# Designing a nanobody against a Pseudomonas DUF3969 family protein

Target, the DUF3969 family protein: MKMICVPLTLEAMRLLDINDCPDSLLETIHLTDEDYKKLLISGAVETINNTLGKIIDDYEDESINTNEDLIKALAIFKDHLTPENSSIMKKLIHLNTIAIKNHTGLFFFF

Starting nanobody, numbered sequentially along the chain: QVQLQESGGGLVQPGGSLRLSCAASGSITNVLLVGWYRQTPGNQRELVATILSDGSTFYADSLKGRFTISRENAENTVYLQMNSLKPEDTAIYYCKYLLDGGDFWDDDYWGQGTQVTVSS

A model of the two together, with the target as the first chain:
Amino acid sequence: MKMICVPLTLEAMRLLDINDCPDSLLETIHLTDEDYKKLLISGAVETINNTLGKIIDDYEDESINTNEDLIKALAIFKDHLTPENSSIMKKLIHLNTIAIKNHTGLFFFF
Amino acid sequence: QVQLQESGGGLVQPGGSLRLSCAASGSITNVLLVGWYRQTPGNQRELVATILSDGSTFYADSLKGRFTISRENAENTVYLQMNSLKPEDTAIYYCKYLLDGGDFWDDDYWGQGTQVTVSS
């Protein structure tokens, strides 16, 4: 099961780094196979990887957790929003804003 | 609708200081952050500094220590204090308000820019 989550506090982010974070301290979206395909087809993940030097893929976990990178990621998600992908992309945009507000990050578990 | 007016740019010698202002008029609700960006010819706008609604500030790594972003509470004005200016800081400086409401407002929340020129 593929998911993207945001720790709701800095302590939750530390707990997540050691695989010891309770689910109640995370905001999570679980991706269906269809949502994952729409996300990849959008080009947003490829653009984030190229622009931010990330390796978001289905082999390893990855995160975006600095203010500058989160702001860049937010712009990228918005640039790749289409009517066809809007349900998943709007959820990602929402998680991205939560990460910015809480000074935490987006964590990708693909 | 939000209208943004940047001011405070100009010509300054290396080592000098400038204070940029971004005044917002109109109804503003649910601000996520205000950012200062700069742009040189042939390049994309780069983020310089941000201030979040909770007052937290962040700076591009190369500019840490020389620039300070701040906000006057109740006045809808965000400042960028620029000290120890270098020729490399020559650019058009833009402010942008980002709102927390699901959809972002794009070009309506950018200012028109203010030129900063650092030259002897």

All structures and binding effects described here are computed predictions, not measurements.

## CDR2 and the first part of CDR3

Q: Is the nanobody predicted to bind the target better with F58→R?

A: No, far worse than the template, meaning the best design so far, here the starting sequence. In the binder's CDR2, F58 rests against target N67 and H103. With arginine there, the complex cannot be modelled reliably. A long, positively charged side chain may be a poor fit for this spot.

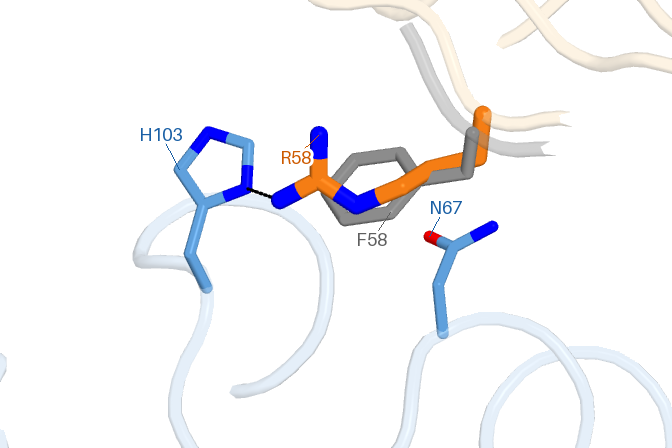
F58→R beside target N67 and H103, with the old side chain in gray, the new one in orange and target residues in blue. Only one of the repeated predictions is pictured each time, with dashes for its possible hydrogen bonds; the description keeps to bonds found in a majority of the models.

Q: How does the D100→F mutant fare against the target compared with the template?

A: It is predicted to fare worse. Binder D100, in CDR3, lies against target K101 and forms a salt bridge with it. Phenylalanine cannot pair with that charge, which may explain the drop, although the mutant's placement is too uncertain to tell.

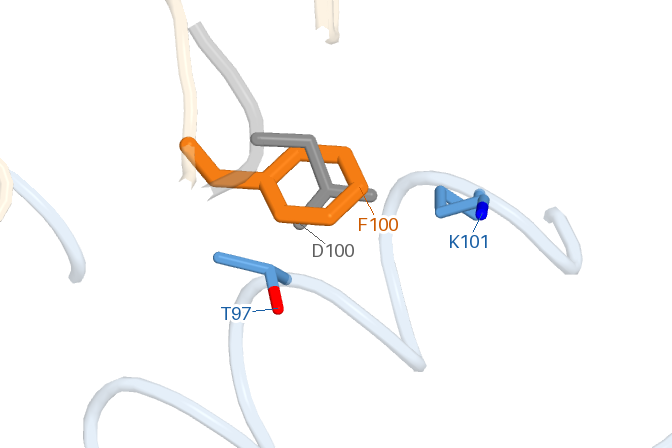
D100→F with target T97 and K101.

Q: Is the G102→K mutant expected to be a stronger binder?

A: No, a weaker one. G102 in the binder's CDR3 has no lasting contact with the target. The lysine only grazes target K90, and binder D100 stops packing against target K101. Like charges may repel here, or the loop may need glycine's flexibility.

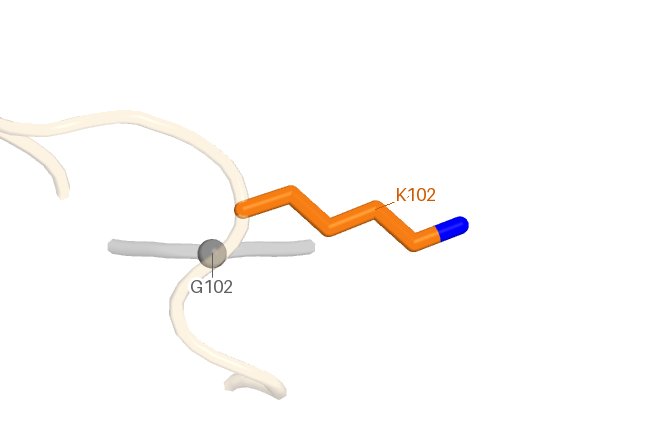
G102→K, with no target residue near enough to be drawn.

Q: Does F104→L improve predicted binding?

A: No, it is about the same, so the template stays. The binder's CDR3 phenylalanine lies against target K78, whereas the leucine settles against K90 and I93. One nonpolar contact seems to be traded for another of similar worth.

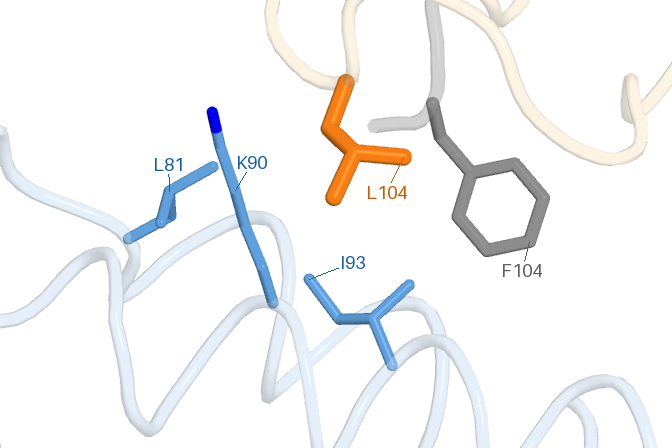
F104→L with target L81, K90 and I93, the old binder overlaid on the new pose.

Q: How does the L52→I mutant compare with the template?

A: It fares about equally in the prediction and is not kept. Binder L52, in CDR2, sits against target I100, while isoleucine brushes N67, I100 and H103. The two side chains share their size and hydrophobic character, which probably makes the change in branching tolerable.

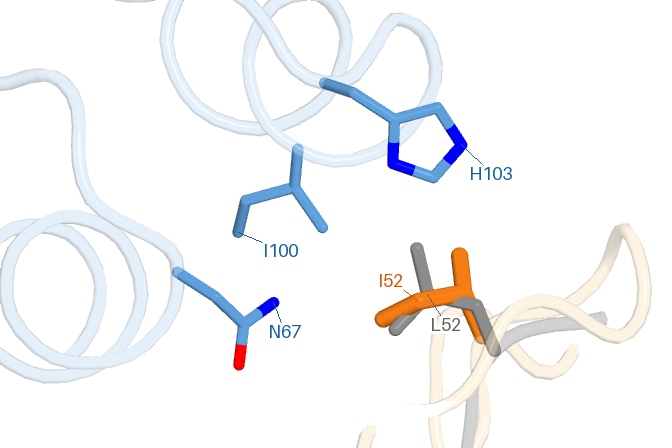
L52→I with target N67, I100 and H103.

## The middle of CDR3

Q: Is the D106→Y mutant a stronger binder in the model?

A: Yes, stronger, and it becomes the template. Binder D106 makes no consistent contact. Tyrosine lies against target L74 and K78, hydrogen-bonds to the backbone of L74 and A75, and uses its own backbone to bond with K78. A large ring with a polar tip appears to reach a helical surface that the short aspartate leaves unused.

The surrounding interface shifts too. Binder F104 gains contact with target H94, and binder W105 with target K78 and I93, while binder L47 and D100 lose their packing against target I71 and K101, respectively.

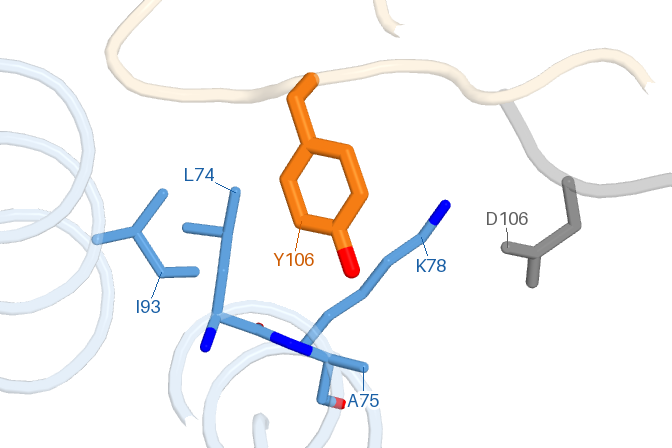
D106→Y with target L74, A75, K78 and I93, the old binder overlaid on the new pose.

Q: Is the nanobody expected to bind better with F104→W?

A: Yes, better, and the substitution joins Y106 in the template. Binder F104 by now rests on target K90 and H94. Tryptophan keeps those contacts, extends to K91 and hydrogen-bonds to H94. Its broader ring and its NH donor, which phenylalanine lacks, plausibly account for the gain. Elsewhere, binder L47 regains target I71, and binder L32 loses target I100.

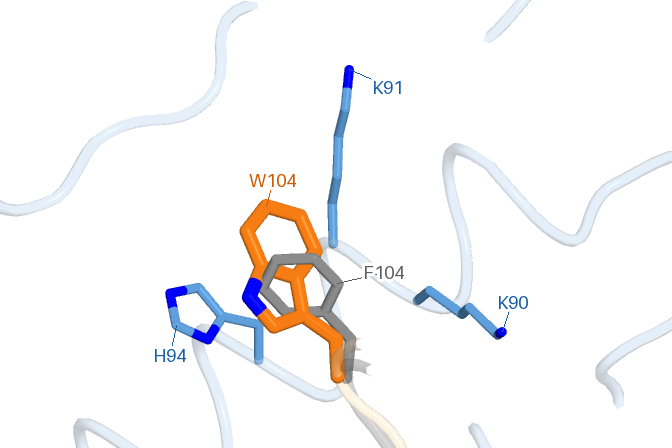
F104→W with target K90, K91 and H94.

Q: How does the D103→H mutant fare?

A: It is predicted to fare worse than the template. Binder D103 forms a salt bridge with target K90, which histidine hardly reaches. Binder W104 also loses its hydrogen bond to target H94, and binder W105 its contact with target I93. The charge pair may help hold this whole stretch of loop in place.

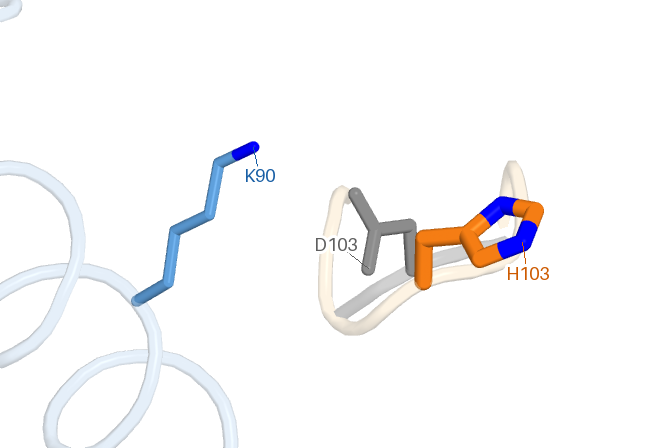
D103→H with target K90.

## Across the three loops

Q: Is the F58→L mutant computed to be a stronger binder?

A: No, it is weaker. In the binder's CDR2, leucine stays against target N67 but exchanges H103 for E68. Framework residue L47 of the binder comes away from target E68 and I71, and binder T50 loses its hydrogen bond to target N67. Hydrophobic character alone seems insufficient here, perhaps because leucine's shape unsettles its neighbours.

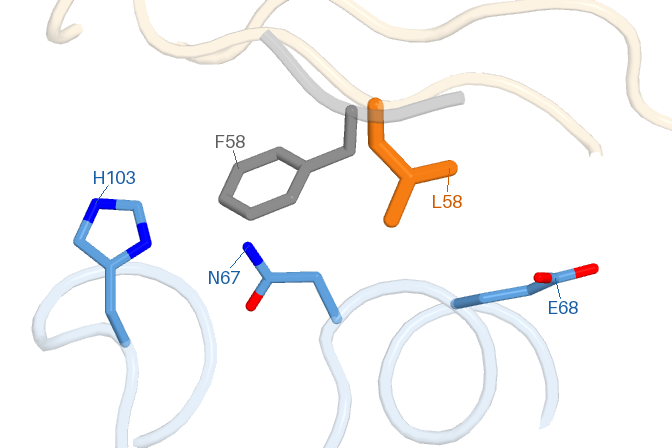
F58→L with target N67, E68 and H103.

Q: Does the modelled nanobody bind better with D108→R?

A: No, far worse. Binder D108, late in CDR3, makes a salt bridge with target K78. The substitution would put a positive charge opposite that lysine, and no dependable bound arrangement emerges. Attraction has probably turned into repulsion.

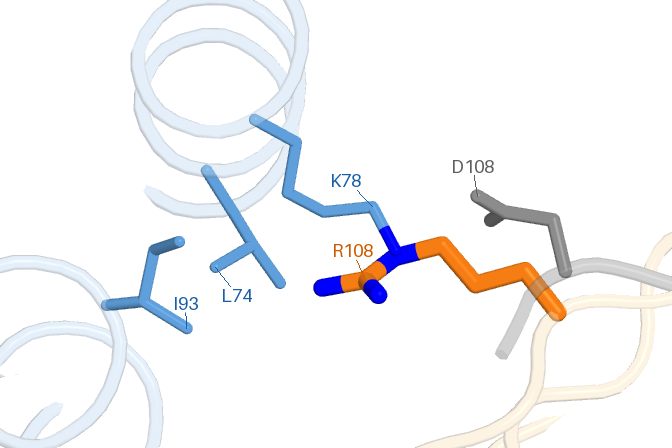
D108→R with target L74, K78 and I93, the mutant overlaid on the earlier design's pose.

Q: How does the L32→V mutant fare next to the template?

A: It fares better in the prediction, so the template now carries L32→V/F104→W/D106→Y. In the binder's CDR1, valine meets target T97 and K101 just as leucine does, so the local contacts do not explain the gain.

The differences lie in CDR3. Binder D103 gains a backbone hydrogen bond to target K90, and binder W105 moves from target K78 and I93 onto K90. Binder Y106, whose contacts have shifted since its introduction, switches a hydrogen bond from target T97 to H94. The shorter valine may let the neighbouring loop seat more favorably.

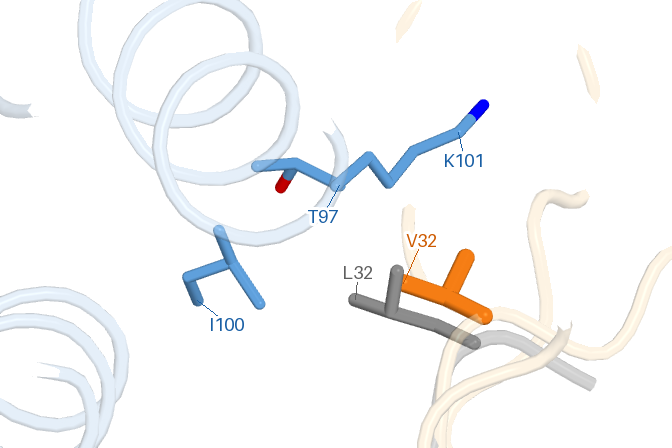
L32→V with target T97, I100 and K101.

## CDR3 around target K78 and H94

Q: Is the Y106→F mutant predicted to be a stronger binder?

A: No, a far weaker one. In the template, binder Y106 nestles against target I93, H94 and T97, hydrogen-bonds to H94 and has a backbone hydrogen bond with K78. Phenylalanine lacks only the hydroxyl, yet the mutant cannot be placed on the target with any certainty. This suggests that the hydroxyl's hydrogen bond is central to anchoring the ring.

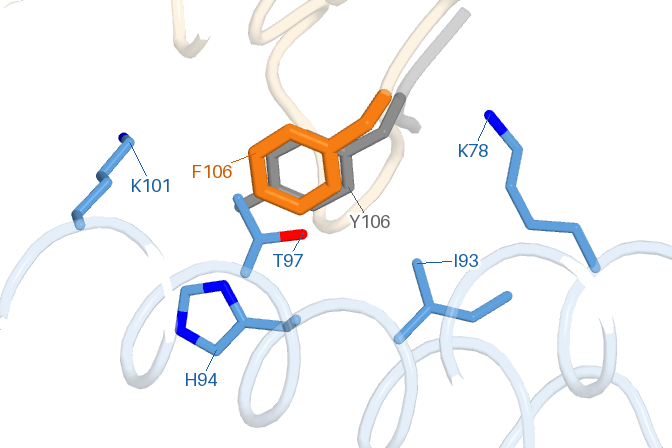
Y106→F with target K78, I93, H94, T97 and K101.

Q: Does L98→R give better computed binding?

A: No, far worse. Binder L98, near the start of CDR3, only skims target L74, but the arginine mutant has no trustworthy docked structure. Leucine may support the loop's shape through nonpolar packing, and a positive charge near target K78 could add a further penalty.

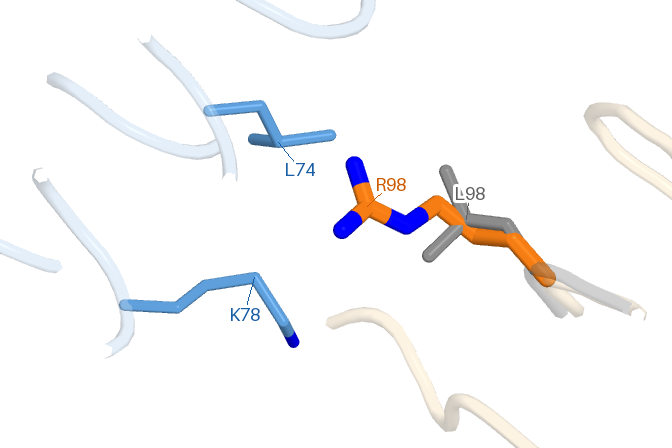
L98→R with target L74 and K78, the mutant overlaid on the earlier design's pose.

Q: Could you describe how the D108→G mutant fares?

A: It is predicted to fare far worse than the template, and its binding geometry is unresolved. Glycine removes the binder's salt bridge to target K78 without adding a repelling charge. Taken with the arginine result, this suggests that losing the aspartate is costly in itself, though glycine may also loosen the loop.

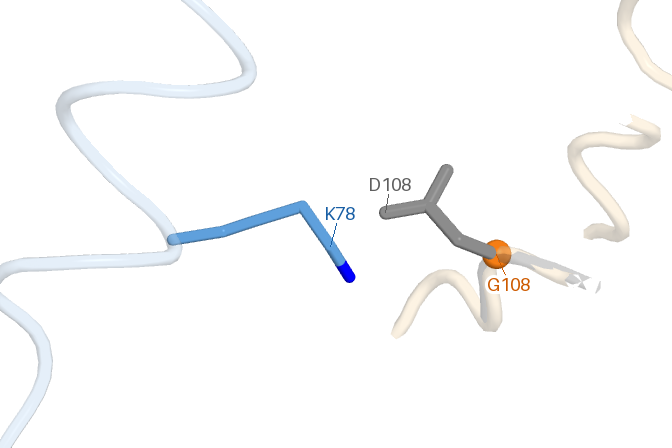
D108→G with target K78.

Q: Is the Y106→D mutant expected to bind more strongly?

A: No, far more weakly. Restoring the starting aspartate leaves this binder position without stable contact, where tyrosine engages target K78, I93, H94 and T97. Binder D103 loses its backbone bond to target K90, and binder W104 loses both its contact with target K91 and its hydrogen bond to H94.

A salt bridge from binder D100 to target K101 returns, and binder W104 picks up target I93, but these do not compensate. The tyrosine appears to organize its neighbours as well as making its own contacts.

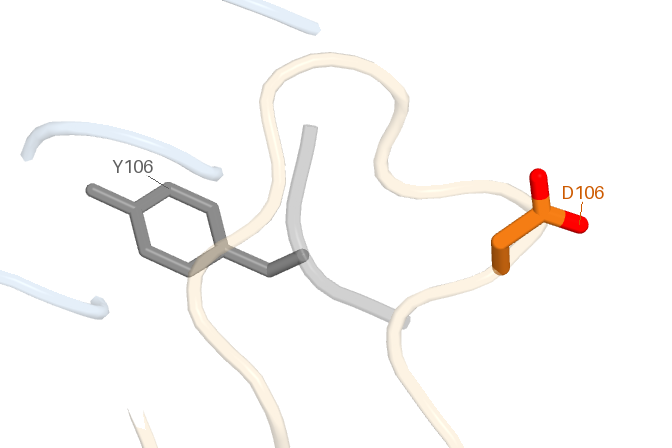
Y106→D, the old binder overlaid on the new pose, with no target residue near enough to be drawn.

## Along the target helix from N67 to K78

Q: Is the nanobody predicted to bind better with F58→N?

A: No, worse. Asparagine in the binder's CDR2 keeps contact with target N67 and adds a hydrogen bond to it. However, target H103 loses both the phenylalanine ring and its hydrogen bond from binder S56. The losses at H103 seem to outweigh the new bond.

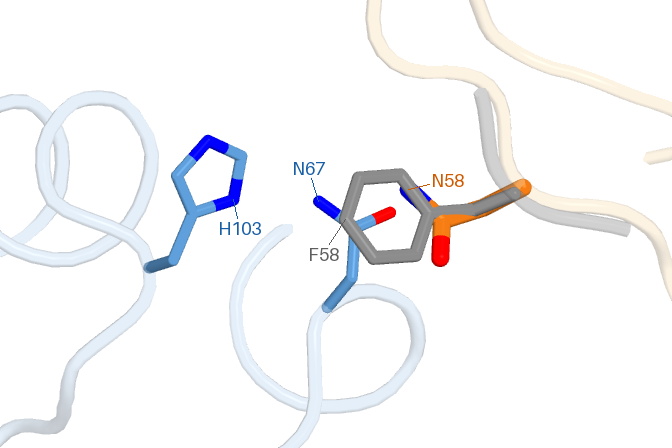
F58→N with target N67 and H103.

Q: How does the F58→D mutant fare compared with the template?

A: It fares about equally in the model, and F58 stays. Like asparagine, aspartate touches and hydrogen-bonds to target N67 while giving up H103. This time the bond from binder S56 to target H103 is not lost, which may explain the difference. An aromatic ring is apparently not the only workable choice here.

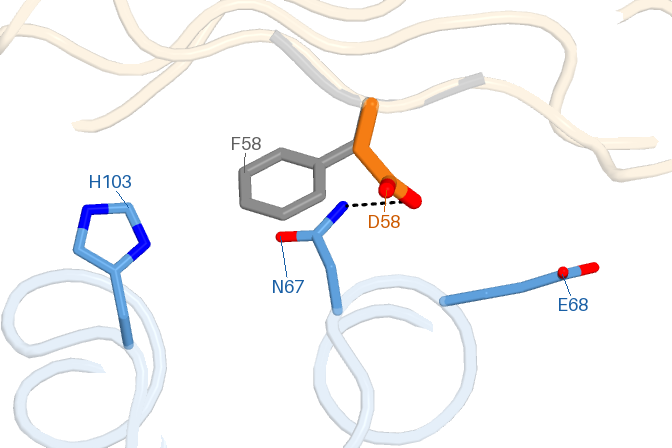
F58→D with target N67, E68 and H103.

Q: Is the L33→Y mutant a stronger binder?

A: No, it is predicted to bind about as well, and it is not kept. Binder L33, in CDR1, rests on target I71. Tyrosine holds that contact and also reaches I100, but binder F58 parts from target H103. The gain and the loss may cancel.

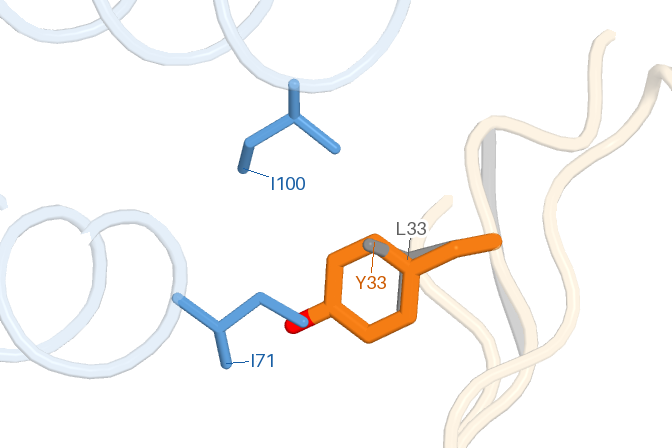
L33→Y with target I71 and I100.

Q: Does the nanobody bind better in the prediction with L98→N?

A: No, worse. In the binder's CDR3, leucine's glancing contact with target L74 gives way to an equally faint one between asparagine and target K78, which explains little. Since arginine also loses ground here, a nonpolar side chain may be needed to support the loop.

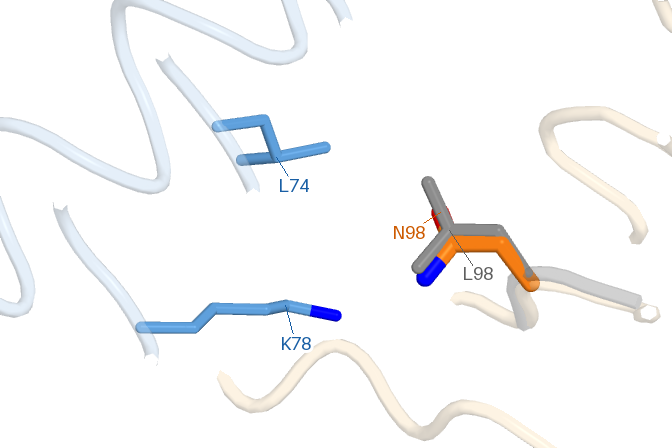
L98→N with target L74 and K78.

## The whole interface

The best design carries L32→V/F104→W/D106→Y. It is predicted to bind far better than the starting nanobody, and its interface is modelled with confidence.

Final sequence: QVQLQESGGGLVQPGGSLRLSCAASGSITNVVLVGWYRQTPGNQRELVATILSDGSTFYADSLKGRFTISRENAENTVYLQMNSLKPEDTAIYYCKYLLDGGDWWYDDYWGQGTQVTVSS

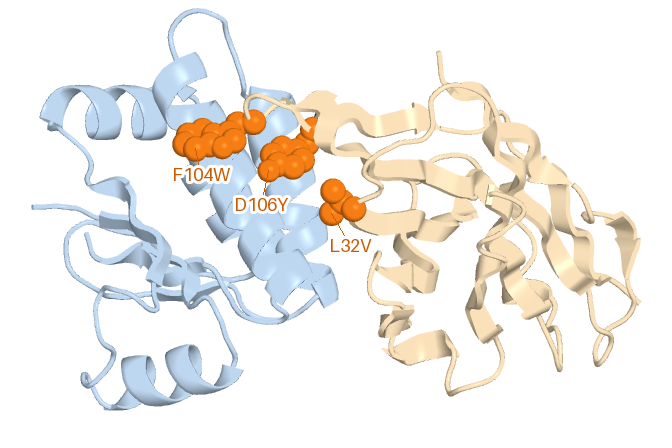
The final complex, with the target in pale blue, the binder in pale orange and the side chains that differ from the start as orange spheres.

## What this target wants from a binder

The predictions favor a CDR3 that meets the target's lysine-bearing helices with acidic residues and with aromatic rings able to form hydrogen bonds. Binder Y106 covers target I93, H94 and T97, binder W104 covers target K90, K91 and H94, and both hydrogen-bond to H94. Phenylalanine does less well at either position, by a wide margin at 106. On either side, binder D103 and D108 engage target K90 and K78, respectively.

Around this core, the predictions favor a compact valine at binder position 32, against target T97 and K101, and a nonpolar leucine at binder position 98. Binder L33, L47 and T50 gather around target I71, binder L52 meets target I100, and binder D54 and S56 hydrogen-bond to target H103. There is some latitude in this region: the binder tolerates tyrosine at 33, isoleucine at 52 and aspartate at 58, though none brings a clear gain.

The changes to avoid in the binder are removing the Y106 hydroxyl, replacing the aspartates at 103 or 108, making position 98 polar, and putting leucine or asparagine at 58. Phenylalanine at 100 is also unfavorable in the starting design. Every arginine or lysine introduced, at 58, 98, 102 or 108, weakens predicted binding.